# Changing a minibinder against a bacterial VOC domain-containing protein

The target is a bacterial VOC domain-containing protein.

Target sequence: MRPPVAPYLTVSPAMAAIAYYVSVFGARQKAIMPAFDGVRIMHCELEINGGSVMLADAFSEFGHTRVPLPGELATASVSLEYAEAKMVDDIFAKATGLGAKGETNPVNSFWGTRVATFRDPFGHRWILNAPIA

Starting binder: GLEFSEEEKKFAYELLKFAEEREDEDEDDLWELAAEFIKKKYDEEAKKAKSEEEAKKIIRMFDRIQYGYFVLPGGNPALFKAALQ

All structures and effects described here come from computation, not from experiment.

## Y42L and F70Y

The predicted affinity with Y42L and F70Y declines sharply from the baseline, the starting binder. L42 in helix 2 still meets target F36, and Y70 in helix 3 still meets target M33. Elsewhere, binder L2 and I38 gain contacts, but D28 loses its hydrogen bond to the target's M1 backbone and I59 leaves target D37. Either change could be responsible.

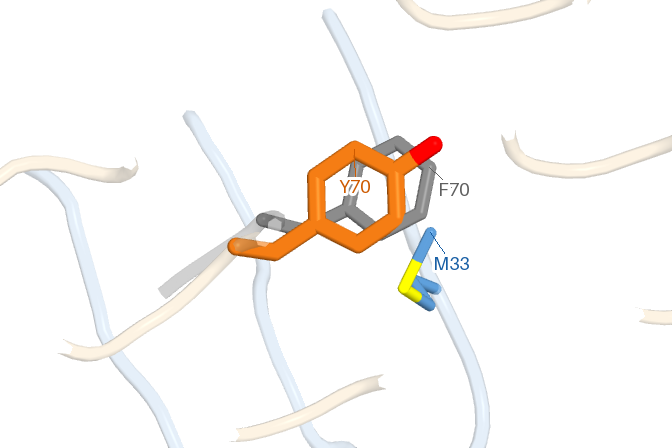
F70Y beside target M33, with the old side chain gray, the new one orange and target residues blue. Each close-up shows one of several predicted models, with close polar atoms joined by dashes; the discussion ignores those that don't recur across predictions.

## I59V and F70M

Taken together, I59V and F70M appear binding-neutral in the model. In helix 3, the shorter V59 still reaches target F36 and D37, and methionine replaces the ring against target M33. Both remain hydrophobic, which may be enough here. Neither is kept.

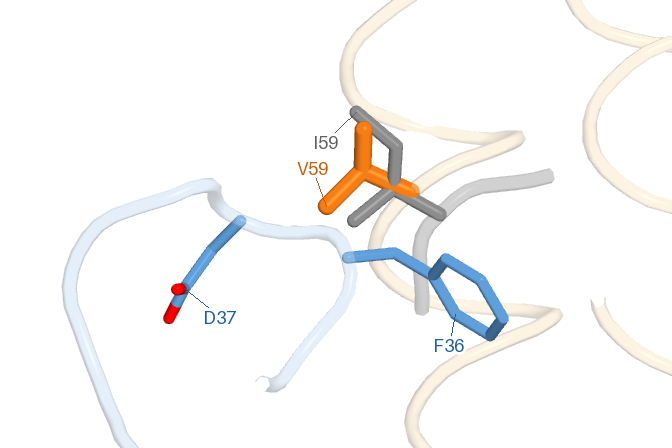
I59V beside target F36 and D37.

## K39R and Y67F

With K39R and Y67F, the binder is predicted to hold the target about as well as before. R39 in helix 2 lies against target F36 as lysine did, and F67 in helix 3 retains target M42, F62 and H64. The tyrosine hydroxyl seems dispensable, but the baseline stays.

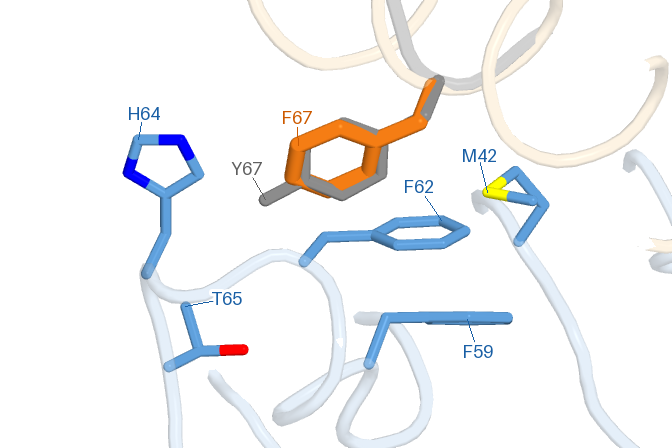
Y67F among target M42, F59, F62, H64 and T65.

## F70W and G74W

For F70W and G74W, the computed verdict on binding is unfavorable. W70 still contacts target M33. In the loop after helix 3, however, the backbone hydrogen bond from G74 to target R2 disappears, and W74 only grazes target Y8. Tryptophan may disturb a loop shape that glycine allows.

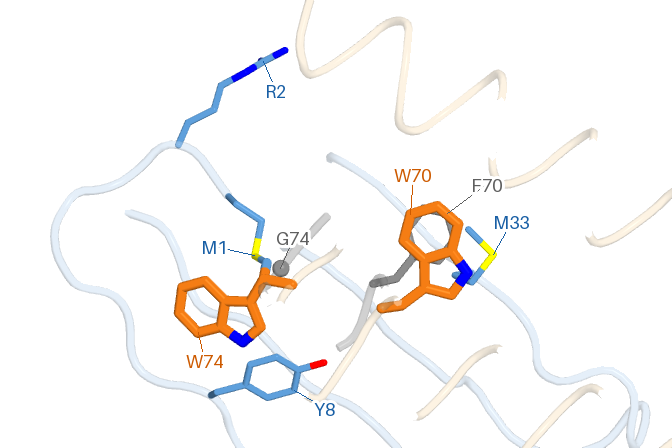
G74W and F70W with target M1, R2, Y8 and M33.

## Y42A and Q66W

Set against the baseline, the Y42A and Q66W variant is a far weaker predicted binder. It has no reliable docked position, so its contacts cannot be read. Alanine removes a ring from beside target F36, while tryptophan may crowd the space that Q66, in helix 3, fills between target M33, F36 and M42.

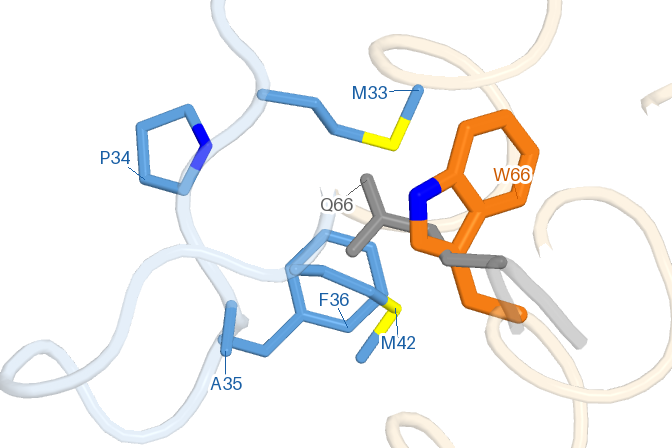
Q66W with target M33, P34, A35, F36 and M42.

## A35V and D63F

Were the binder to take on A35V and D63F, we would expect a large loss of binding. Again the complex cannot be placed with confidence. Binder A35, in helix 2, only brushes target M33. D63, in helix 3, touches target A35, F36 and M42 and hydrogen-bonds to the backbone of F36 and D37, bonds a phenyl ring cannot make.

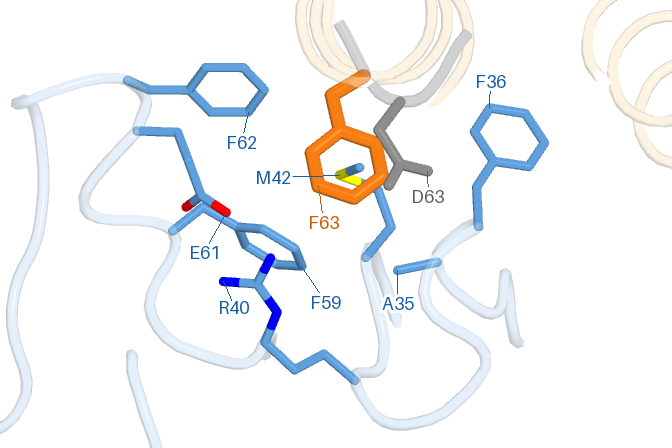
D63F with target A35, F36, R40, M42, F59, E61 and F62.

## K39V and Y42I

Predicted affinity with K39V and Y42I falls below the baseline. Both positions still touch target F36, and binder I38 joins them, so the contacts alone do not explain the decline. Short, β-branched side chains may cover that ring less well, and they tend to be less comfortable in a helix.

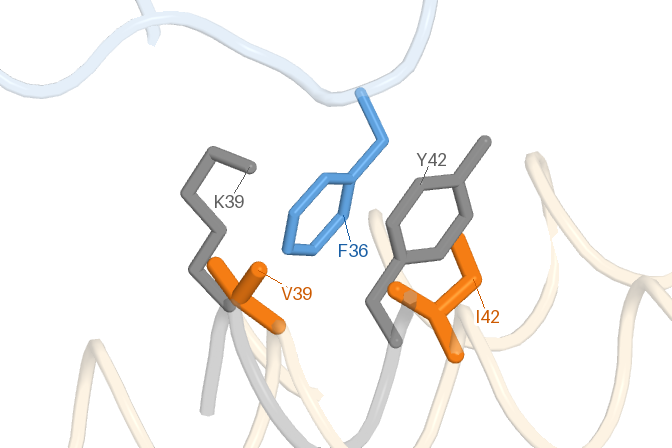
K39V and Y42I beside target F36.

## F37Y and I38L

As a pair, F37Y and I38L appear to favor binding in the model. Position 37, in helix 2, has no lasting target contact with either ring. Next door, L38 rests against target F36, which I38 only skimmed. Leucine's shape and helical preference offer a plausible explanation, though Y37 could contribute indirectly. Both changes enter the baseline.

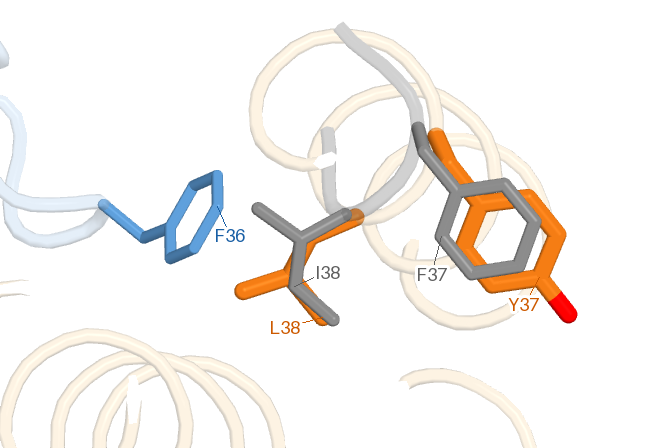
I38L and F37Y with target F36.

## Y42W and F62L

Y42W and F62L are predicted to make the binder hold the target less well. Binder positions 42 and 62 contact target F36 from helices 2 and 3, before and after the changes. I suspect the fit matters, with tryptophan bulkier than tyrosine and leucine lacking an aromatic face.

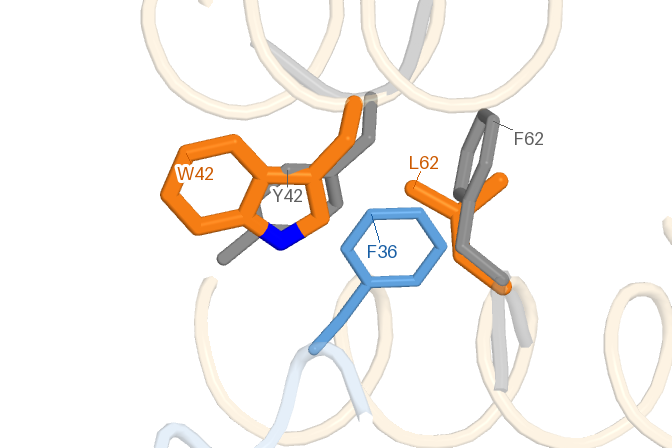
Y42W and F62L around target F36.

## F62K and R64L

Looking at F62K and R64L, the predicted verdict is strongly unfavorable. Binder K62 still touches target F36, L64 in helix 3 still touches target F62, and binder Y67 even gains a hydrogen bond to target H64. Putting a charge in place of a ring beside F36 could be costly, as could removing the charge at 64.

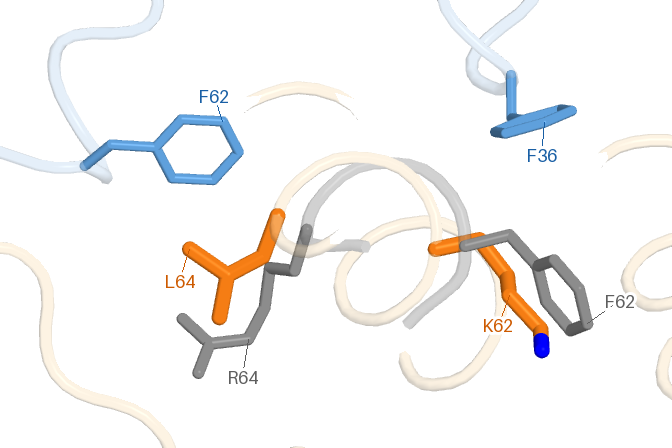
Binder changes F62K and R64L with target F36 and F62.

## A35I and D63Y

The A35I and D63Y variant is computed to bind far more weakly than the baseline, with no trustworthy binding arrangement. Aspartate's hydrogen bonds to the target backbone may matter more than its nearness to the like-charged target D37. However, both aromatic replacements come with a larger residue at binder position 35, so the causes remain entangled.

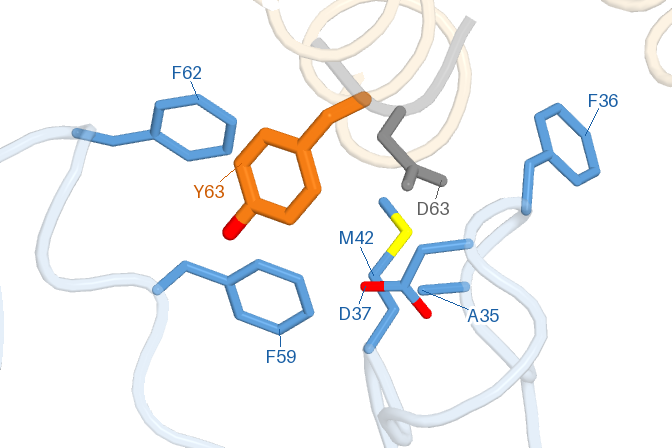
D63Y with target A35, F36, D37, M42, F59 and F62.

## Y42L and F62T

Adopting Y42L and F62T would bring a large predicted loss of binding. Both smaller side chains still reach target F36, while binder Y67 loses touch with target H64. Stripping both rings from around F36 probably leaves it more loosely enclosed.

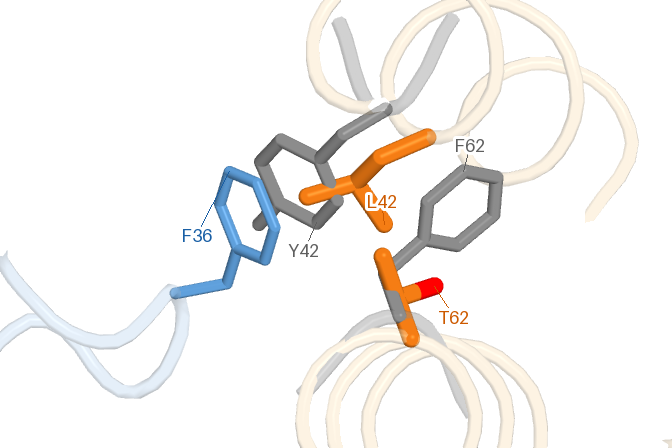
Y42L and F62T around target F36.

## R64K and V71I

With R64K and V71I, predicted affinity improves on the baseline. K64 retains the positive charge and the contact with target F62. In helix 3, I71 keeps valine's contact with target M42 and also reaches H43, although binder Y67 loses target H64. The extra carbon may fill space against the target's strand, but neither change is tested alone. Both are carried forward.

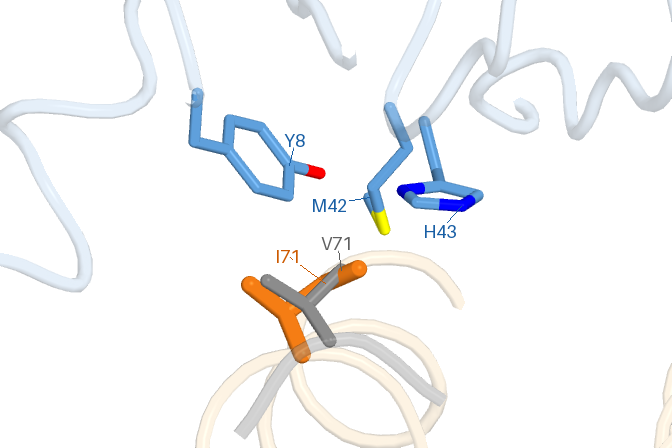
V71I with target Y8, M42 and H43.

## Q66A and Y67F

Together, Q66A and Y67F appear to disfavor binding in the model. F67 keeps tyrosine's contacts with target M42, F59 and F62. A66 loses glutamine's contact with target M33 and its hydrogen bond to the P34 backbone, and hardly reaches F36 and M42. Since Y67F was tolerated alongside K39R, Q66A is the likelier cause.

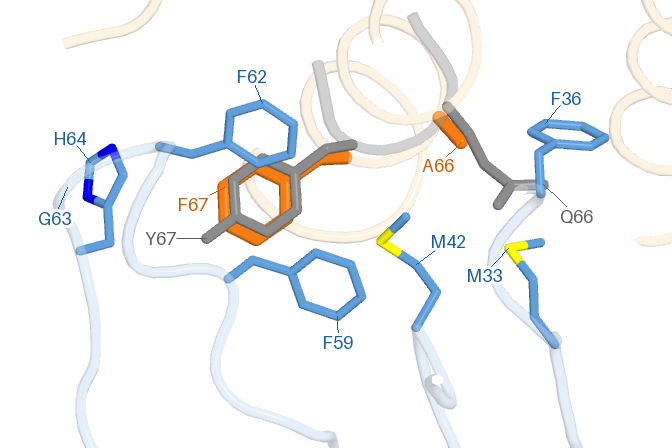
Y67F and Q66A with target M33, F36, M42, F59, F62, G63 and H64.

## L38M and F62S

L38M and F62S leave the binder with a weaker predicted grip on the target. M38 and S62 both contact target F36, but binder K39 no longer does. Serine offers little nonpolar surface, and flexible methionine may fit less snugly than leucine.

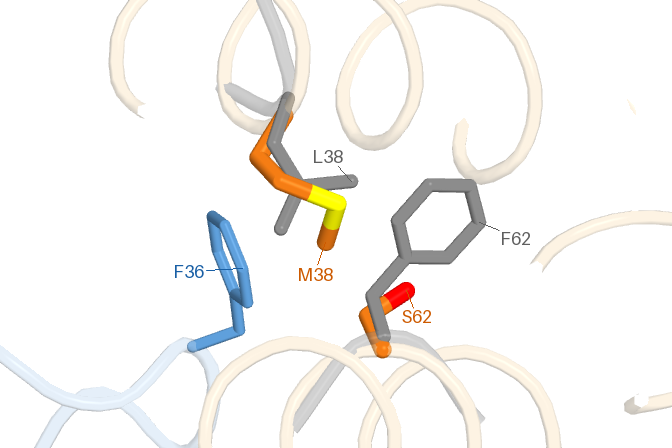
L38M and F62S around target F36.

## L38V and K64E

For L38V and K64E, the computed verdict is strongly unfavorable. V38 still touches target F36 and E64 still touches target F62, while binder R60 gains contacts with target E61 and F62. Valine may cover F36 less fully, and reversing the charge near the acidic target E61 could introduce repulsion.

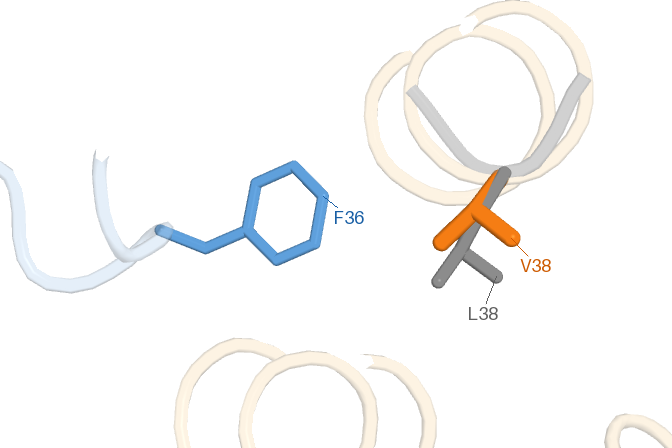
L38V beside target F36.

## Y42Q and Q66M

Compared with the baseline, the Y42Q and Q66M variant is predicted to be a much weaker binder. Q42 touches target F36 but offers no ring. M66 keeps target M33, F36 and M42 and adds A35, yet loses the hydrogen bond to the P34 backbone. The added contact evidently does not make up for what the pair removes.

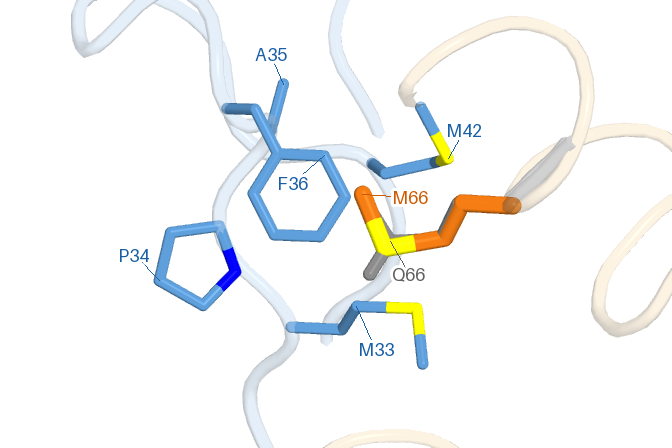
Q66M with target M33, P34, A35, F36 and M42.

## What this target wants from a binder

The best design carries F37Y, I38L, R64K and V71I. Its interface is confidently modelled, and it is predicted to bind far better than the starting binder.

Final binder: GLEFSEEEKKFAYELLKFAEEREDEDEDDLWELAAEYLKKKYDEEAKKAKSEEEAKKIIRMFDKIQYGYFILPGGNPALFKAALQ

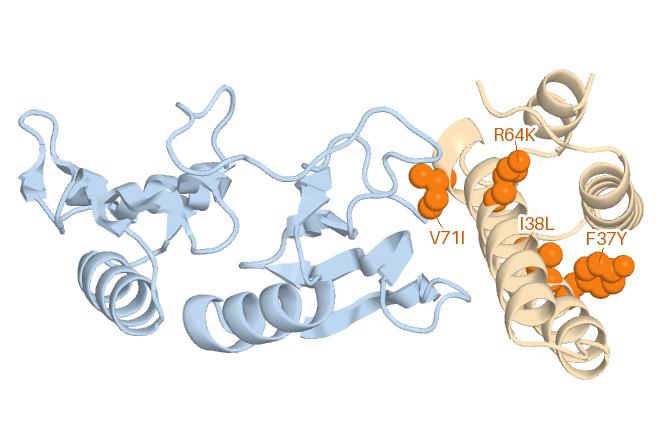
The final complex, target pale blue and binder pale orange, with side chains that differ from the start as orange spheres.

The predictions favor enclosing target F36 with binder L38, K39, Y42, I59 and F62. Leucine is the best-supported choice at 38, while arginine at 39 and valine at 59 seem tolerated. Every variant replacing binder Y42 or F62 fares worse, even when the contact survives, so both rings are best kept.

They also favor compact polar residues that hydrogen-bond to the target's backbone: D63 to F36 and D37, and Q66 to P34. At binder position 64, beside target F62, a positive side chain seems preferred.

Nonpolar surfaces cover most of the rest. Binder W31 meets target M33 and H43, a ring at 67 meets M42, F59 and F62, phenylalanine or methionine at 70 meets M33, and I71 meets M42 and H43.

The predictions discourage bulky rings at binder positions 63, 66 and 74, larger residues at 35, and an acid at 64. Every change is tested with a partner, so these single-position preferences remain inferences.